# Editing a nanobody against a Pontibacillus dehydratase

The target is a putative pterin-4-alpha-carbinolamine dehydratase from Pontibacillus.

Target sequence: MSTLSQTEIKQKHEDIPQWEVKDEVEIERVYTFAQYKDGLEFVQQIGTIADEKDHHPSIRLEYKEVIVALTSHDVGGLTNRDFDLAQRFDEVYENRK

Starting nanobody, numbered sequentially along the chain: QVQLQESGGGLVQPGGSLRLSCAASGFFFKKYPMSWVRQAPGEGREWVSYISENGSVTYYADSVKGRFTIARDNVKNTLYLLMDSLKSDDTAVYYCARVFHLRRSGRIVLEFDVWGQGTQVTVSS

Modelled complex:
């Protein structure tokens, strides 16, 4: 498995425009919430998805934000797994009440 | 072509109300948080309000809290600003803006990449 090219990253990023691409090796997004408990529930939802896919983000729970970062440590950069998870997490966020 | 077009501005007396609309086209509106930003004569732009992609999270500048309400309709691709209890200090051009990034660095910082042409709101006695 190899890392994605700059062109591939640009194409994949179009599906997750709120994520920041950092140095072509990591993607990160800030999710906002009305209440702390909503962020906590989101963390549990995306944690469950990460376990199912056997690919795990860095997650930071703040008072009204959750910061999520993804990279493929085993290859030292970004792969399709990172973008697929990010898109799935965005879908969870978009579908919350 | 990515576009934002504001409407609903006008002349109103102090204490009055207005509803601003912003029609979005050329992009997936529901994928982006949105904001209202205003510019008074001779002043810089002042952020007014923010709404998340699905509408569940809103933020307001202290100067408008309790008087203004931001809303969105993701079926019609339209952003709204409901303004009540208007004051002369609210006189400004109001812009609809698409949020590109939201960063947290001790405070929330918003970055905007698409702007509308603006709609004039004038509050005069």

Every structure and outcome here is a model's prediction, and none comes from an experiment.

## Round 1

Q: In the binder's CDR3 loop, Val99 only grazes target Gln18. What does changing valine 99 to phenylalanine do?

A: Predicted affinity is lower than for the starting design, which remains the reference, the best design so far. The variant has no reliable pose, but the ring may be too bulky here.

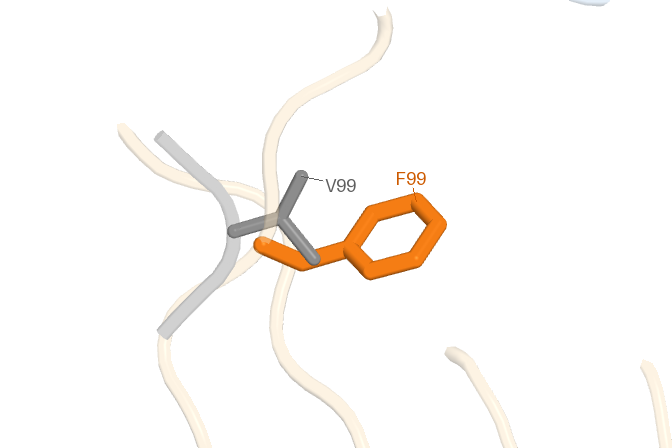
Valine 99 to phenylalanine, with the old side chain gray and the new one orange; target residues, blue in other close-ups, are too distant to draw. Here and below, any dashes link polar atoms that lie close in one sampled model; a bond that most other predictions lack is treated as absent in the text.

## Round 2

Q: Arg104 in CDR3 forms salt bridges with target Glu62 and Glu65. How does arginine 104 to lysine fare?

A: It is predicted to weaken binding and is dropped. No dependable pose emerges. Lysine keeps the charge, so arginine's reach or broad hydrogen-bonding tip may matter.

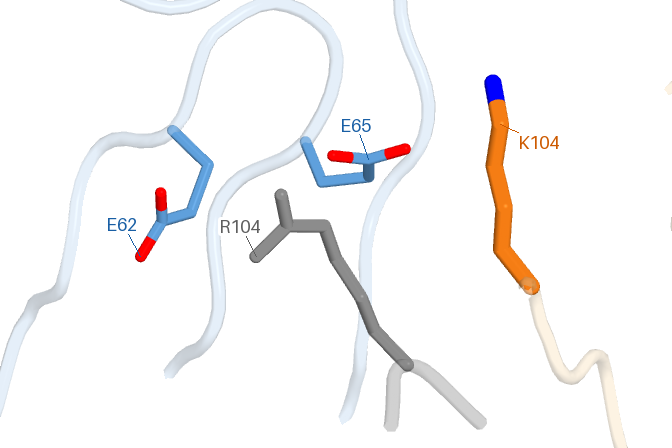
Arginine 104 to lysine, overlaid on the reference pose, with target Glu62 and Glu65.

## Round 3

Q: Glu53 in CDR2 makes a salt bridge with target Arg29. What follows from glutamate 53 to aspartate?

A: The edit is expected to reduce affinity, so Glu53 stays. The new contacts are uncertain, but an acid one carbon shorter may struggle to reach Arg29.

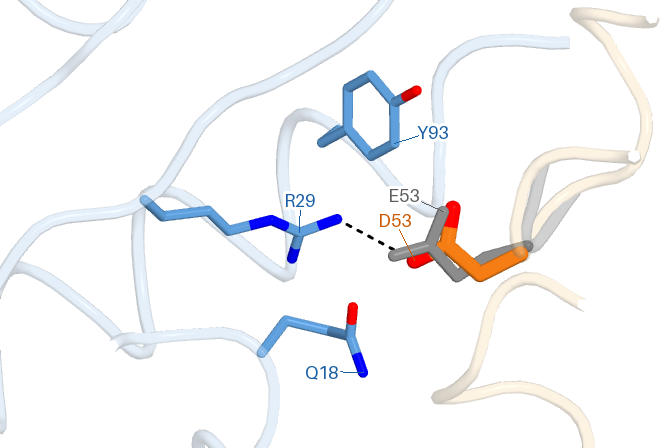
Glutamate 53 to aspartate, with target Gln18, Arg29 and Tyr93.

## Round 4

Q: Leu102 in CDR3 rests against target Val30. What about leucine 102 to arginine?

A: Predicted affinity is much higher, and this becomes the reference. Arg102 hydrogen-bonds to the backbone of target Gln18 and lies against Glu20, so a long, positive donor probably suits this polar, acidic patch. Among other shifts, binder Phe100 gains contact with Gln18, while binder His101 leaves Glu20.

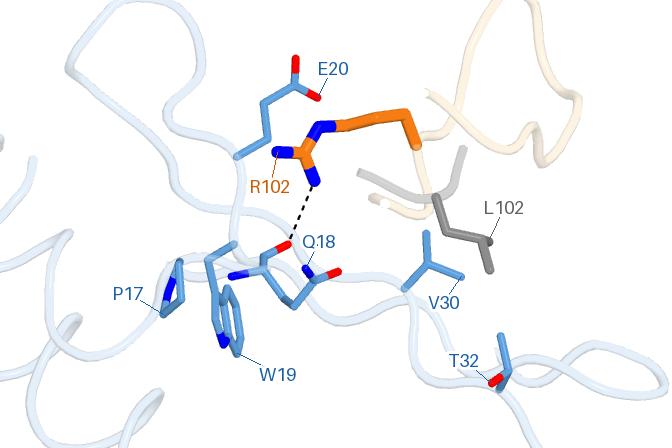
Leucine 102 to arginine, with target residues including Gln18, Glu20 and Val30.

## Round 5

Q: Lys31 in CDR1 touches target Pro17 and pairs with Glu94, while binder Glu53 pairs with target Arg29. What if lysine 31 to asparagine accompanies glutamate 53 to leucine?

A: Together they are predicted to weaken binding greatly, and neither is kept. The binder cannot be placed reliably. Removing the charges behind both salt bridges is a likely cause, though each edit's share is unknown.

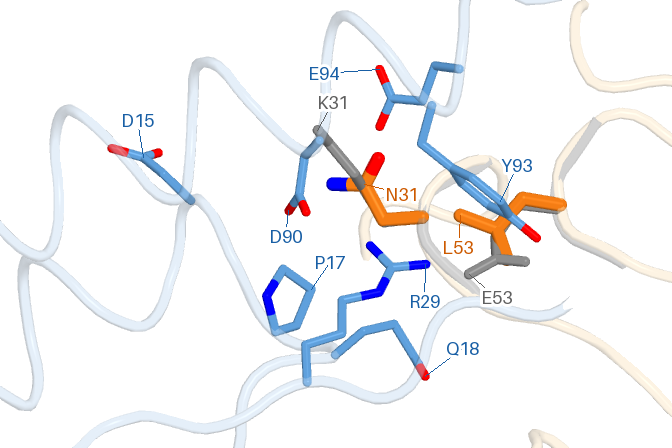
Lysine 31 to asparagine and glutamate 53 to leucine, overlaid on the reference pose near target Pro17, Arg29 and Glu94.

## Round 6

Q: His101 in CDR3 now sits against Val30 and Thr32 on a target strand. What does histidine 101 to leucine do?

A: It is expected to enhance affinity and joins the reference. Leucine touches the same residues, probably matching their methyl groups better than polar histidine does. Binder Tyr50 and Val57 also gain contact with Thr32, although binder Lys31 loses some packing.

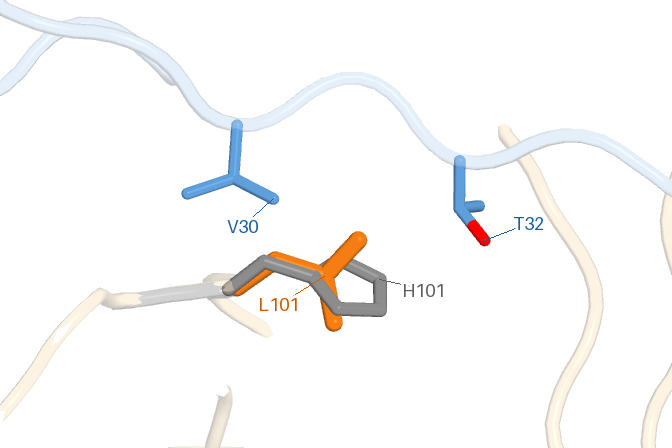
Histidine 101 to leucine, with target Val30 and Thr32.

## Round 7

Q: Binder Glu53 still pairs with target Arg29. How does glutamate 53 to serine compare?

A: Predicted affinity is far lower, and the reference stands. The pose is unresolved, but short, neutral serine cannot form a salt bridge. Alongside the aspartate result, this suggests that both charge and length count.

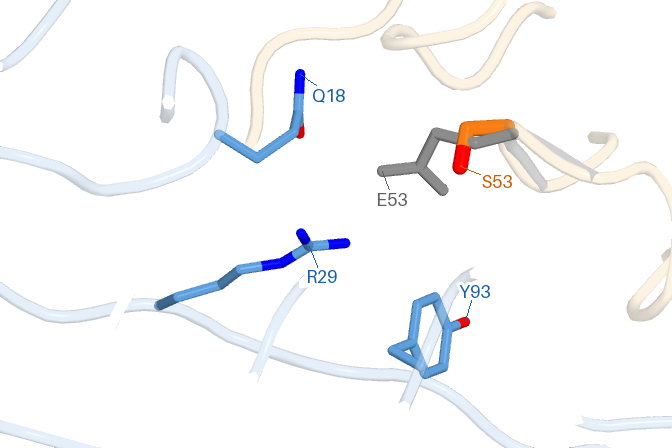
Glutamate 53 to serine, overlaid on the reference pose, with target Gln18, Arg29 and Tyr93.

## Round 8

Q: Tyr32 in CDR1 leans on target Pro17, and Ile108 in CDR3 nestles among target Val30, Glu65 and Ile67. What comes of tyrosine 32 to serine plus isoleucine 108 to phenylalanine?

A: The pair is expected to reduce affinity sharply and is discarded. No trustworthy pose results. Serine may be too small to cover the proline, phenylalanine may crowd its patch, or both.

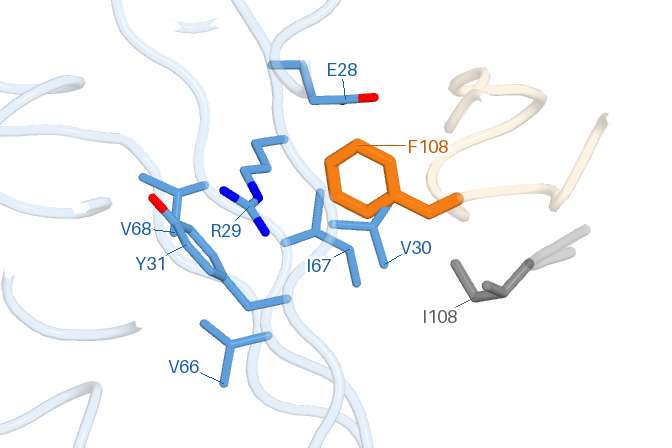
Isoleucine 108 to phenylalanine, overlaid on the reference pose near target Glu28, Val30 and Ile67.

## Round 9

Q: Phe100 in CDR3 lies against target Gln18. What happens with phenylalanine 100 to serine?

A: Predicted affinity is much lower, so Phe100 stays. The variant's placement is uncertain, but serine presumably cannot replace the broad surface that the ring offers this target loop.

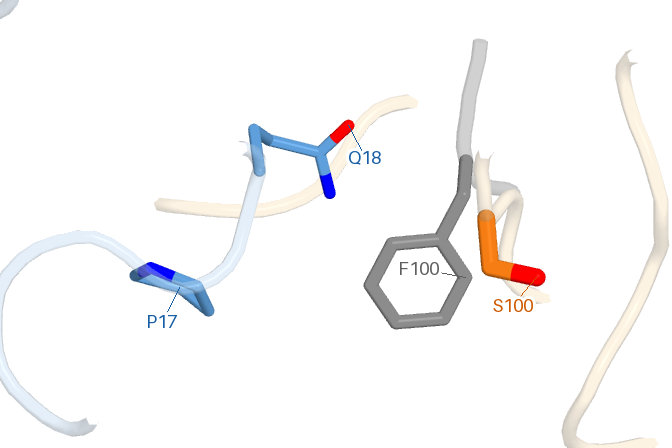
Phenylalanine 100 to serine, overlaid on the reference pose, with target Pro17 and Gln18.

## Round 10

Q: Val57 in CDR2 contacts target Thr32 and Phe33. How does valine 57 to threonine fare?

A: This is predicted to weaken binding, and valine remains. Threonine keeps both contacts, but binder Tyr59 loses its hydrogen bond to Thr32, and binder Tyr50 switches from packing against Thr32 to hydrogen-bonding with it. Replacing a methyl with a hydroxyl may unsettle this network.

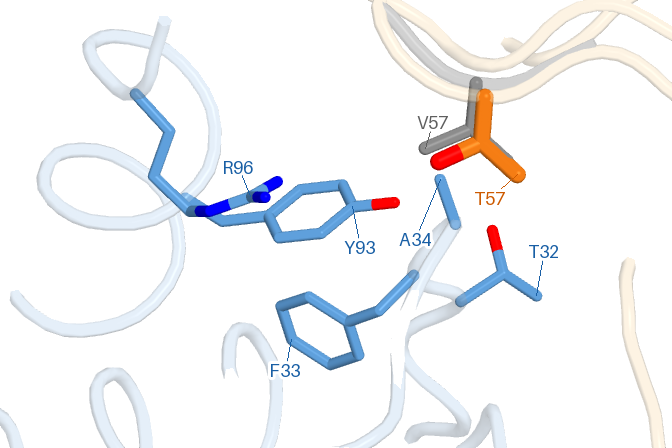
Valine 57 to threonine, with target residues including Thr32 and Phe33.

## Round 11

Q: Binder Arg104 now forms its salt bridge with target Glu20. What does arginine 104 to tyrosine do?

A: Predicted affinity is lower, and the edit is dropped. Tyrosine only brushes Glu20, and binder Asn54 and Tyr59 lose hydrogen bonds to the target. The missing charge pair probably contributes.

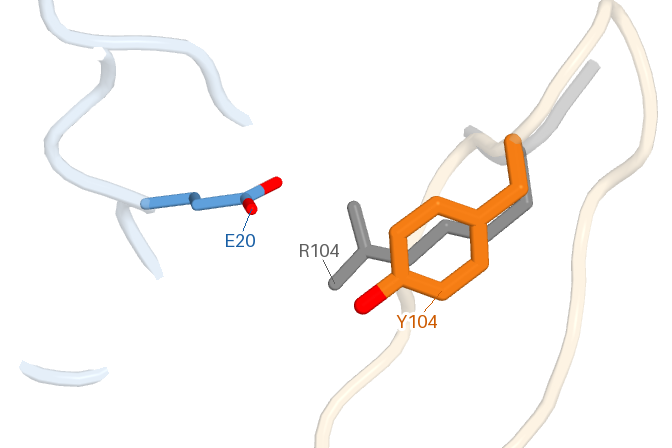
Arginine 104 to tyrosine, with target Glu20.

## Round 12

Q: Binder Lys31 pairs with target Glu94, and binder Leu101 covers target Val30 and Thr32. What about lysine 31 to leucine with leucine 101 to proline?

A: The combination is expected to reduce affinity greatly and is set aside. Its pose is unclear. Leucine removes a charge and proline may distort CDR3, but this round cannot separate those effects.

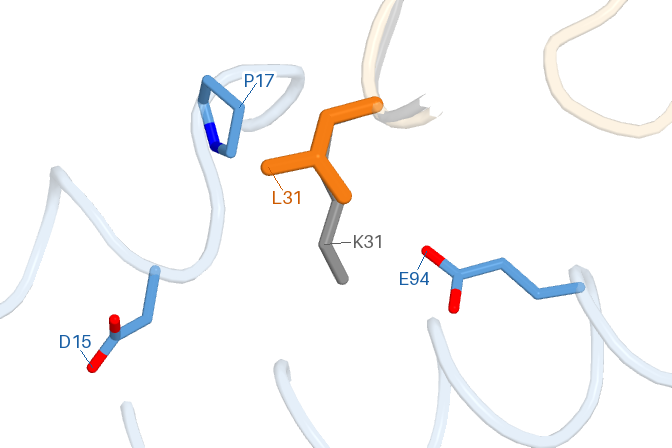
Lysine 31 to leucine, overlaid on the reference pose, with target Asp15, Pro17 and Glu94.

## Round 13

Q: With binder Arg104 still paired to target Glu20, what follows from arginine 104 to asparagine?

A: Predicted affinity is far lower, so arginine stays. No convincing pose appears. Asparagine lacks both charge and reach, which may explain why it costs more than lysine or tyrosine in their rounds.

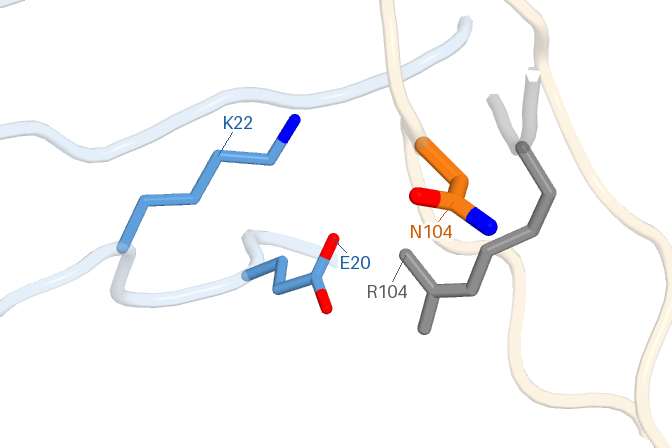
Arginine 104 to asparagine, overlaid on the reference pose, with target Glu20 and Lys22.

## Round 14

Q: Binder Lys31 bridges to target Glu94. What does lysine 31 to leucine do alone?

A: It is predicted to weaken binding severely and is not kept. The contacts cannot be read with confidence, but the salt bridge to this target helix looks important. This edit could account for round 12, leaving proline's effect unknown.

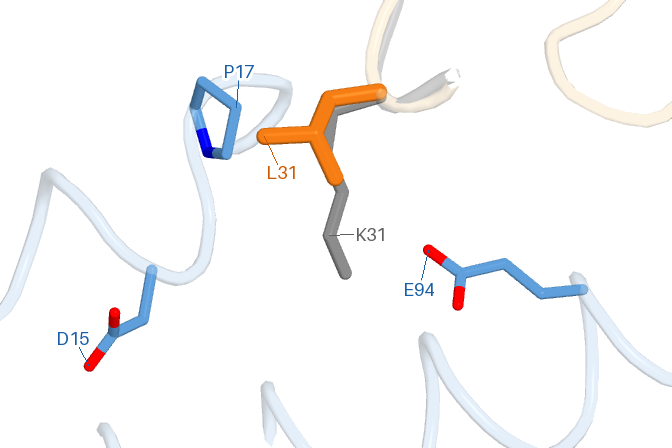
Lysine 31 to leucine, overlaid on the reference pose beside target Asp15, Pro17 and Glu94.

## Round 15

Q: Binder Ile108 touches target Val30, Glu65 and Ile67. How does isoleucine 108 to valine compare?

A: Predicted affinity is about the same, and the reference keeps isoleucine. Valine loses Ile67 but holds the other contacts, which seem sufficient. Binder Arg104 also comes near the like-charged target Lys22, with no evident net cost.

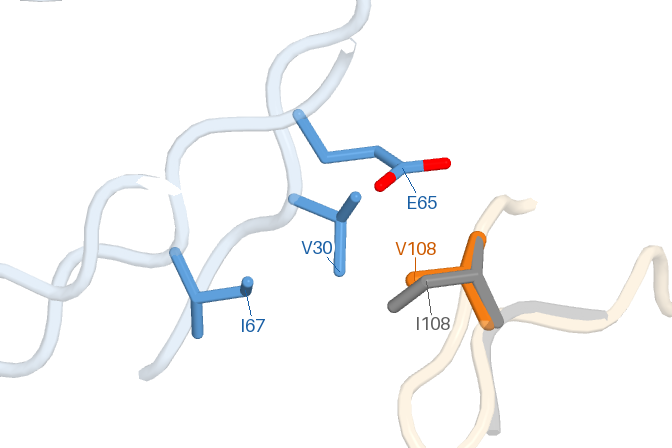
Isoleucine 108 to valine, with target Val30, Glu65 and Ile67.

## Round 16

Q: Ser52 in CDR2 hardly reaches target Tyr93, and binder Val99 now has a backbone hydrogen bond to target Gln18. What comes of serine 52 to asparagine plus valine 99 to alanine?

A: The pair is predicted to strengthen binding, and both enter the reference. Asn52 hydrogen-bonds to Tyr93, while Ala99 only skims Gln18. Binder Arg103 gains a salt bridge with target Glu28. The new polar contacts may explain the gain, but neither edit can be credited alone.

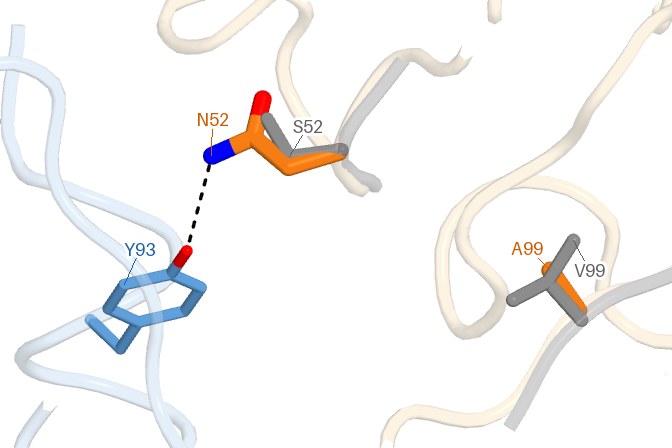
Serine 52 to asparagine and valine 99 to alanine, with target Tyr93.

## Round 17

Q: Binder Tyr32 rests on target Pro17. What happens with tyrosine 32 to leucine?

A: Expected affinity is essentially unchanged, so tyrosine stays. Leucine also covers Pro17, suggesting that a nonpolar surface is enough. Binder Lys31 and Glu53 gain hydrogen bonds to target Gln18, while binder Arg103 loses its salt bridge.

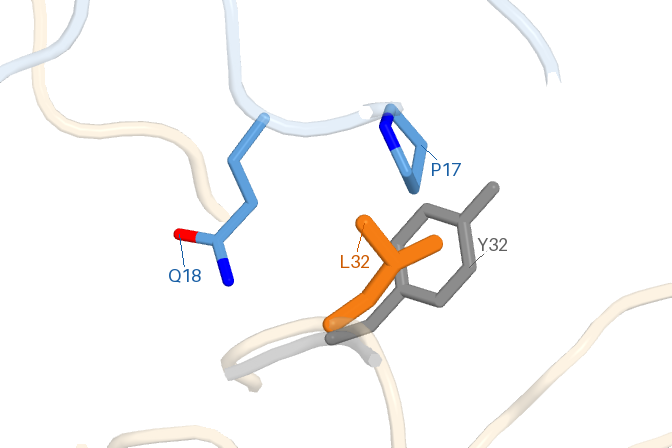
Tyrosine 32 to leucine, with target Pro17 and Gln18.

## Round 18

Q: In CDR2, Ser56 lightly touches target Arg96 and Lys97, and binder Val57 sits on target Thr32 and Phe33. How does serine 56 to glutamate with valine 57 to tyrosine fare?

A: Predicted affinity is much lower, and both are dropped. Glu56 merely grazes Arg96, Tyr57 adds contacts with target Ala34 and Tyr93, and binder Lys31 loses its packing against target Glu94. These contacts do not explain so large a loss.

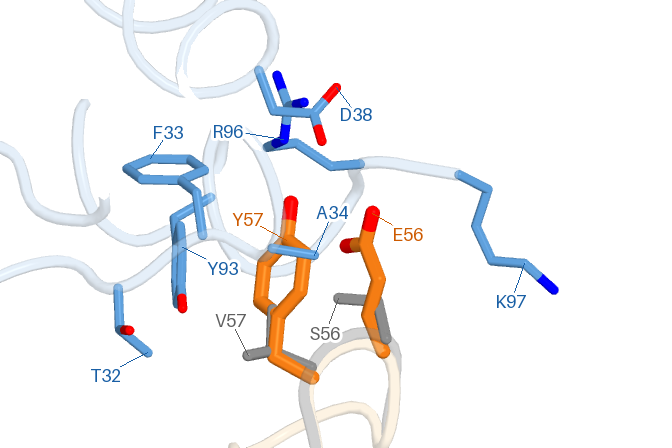
Serine 56 to glutamate and valine 57 to tyrosine, with target residues including Thr32, Phe33, Tyr93 and Arg96.

## The final design

The best design is the reference from round 16, with far higher predicted affinity than the start. It carries serine 52 to asparagine, valine 99 to alanine, histidine 101 to leucine and leucine 102 to arginine.

Final sequence: QVQLQESGGGLVQPGGSLRLSCAASGFFFKKYPMSWVRQAPGEGREWVSYINENGSVTYYADSVKGRFTIARDNVKNTLYLLMDSLKSDDTAVYYCARAFLRRRSGRIVLEFDVWGQGTQVTVSS

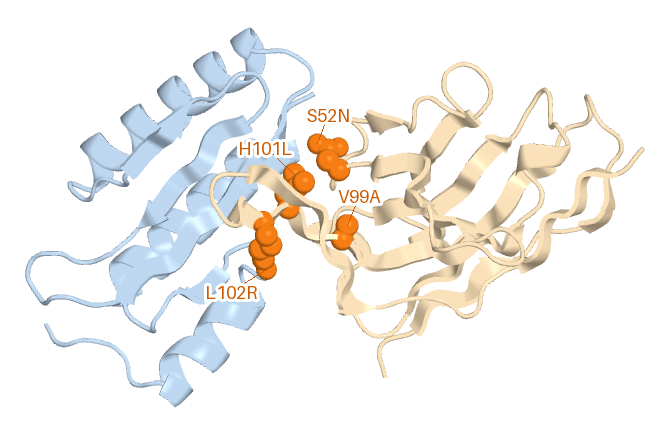
The final complex, with the target pale blue, the binder pale orange and side chains that differ from the start as orange spheres.

## What this target wants

The predictions favor long, charged binder side chains at specific sites: Lys31 for target Glu94, Glu53 for target Arg29, and Arg102 and Arg104 around target Gln18 and Glu20. Charge alone seems insufficient, since aspartate at 53 and lysine at 104 both lower predicted affinity.

They also favor nonpolar packing, with binder Val57, Leu101 and Ile108 along the target stretch from Val30 to Phe33, and binder Phe100 against target Gln18. Leucine at binder position 32 and valine at 108 are tolerated. Hydrogen-bonding Asn52 and small Ala99 are favored as a pair.

The binder edits to avoid, by these predictions, are neutral replacements at 31, 53 or 104, serine at 100, a bulky ring at 99, threonine at 57, and Glu56 combined with Tyr57.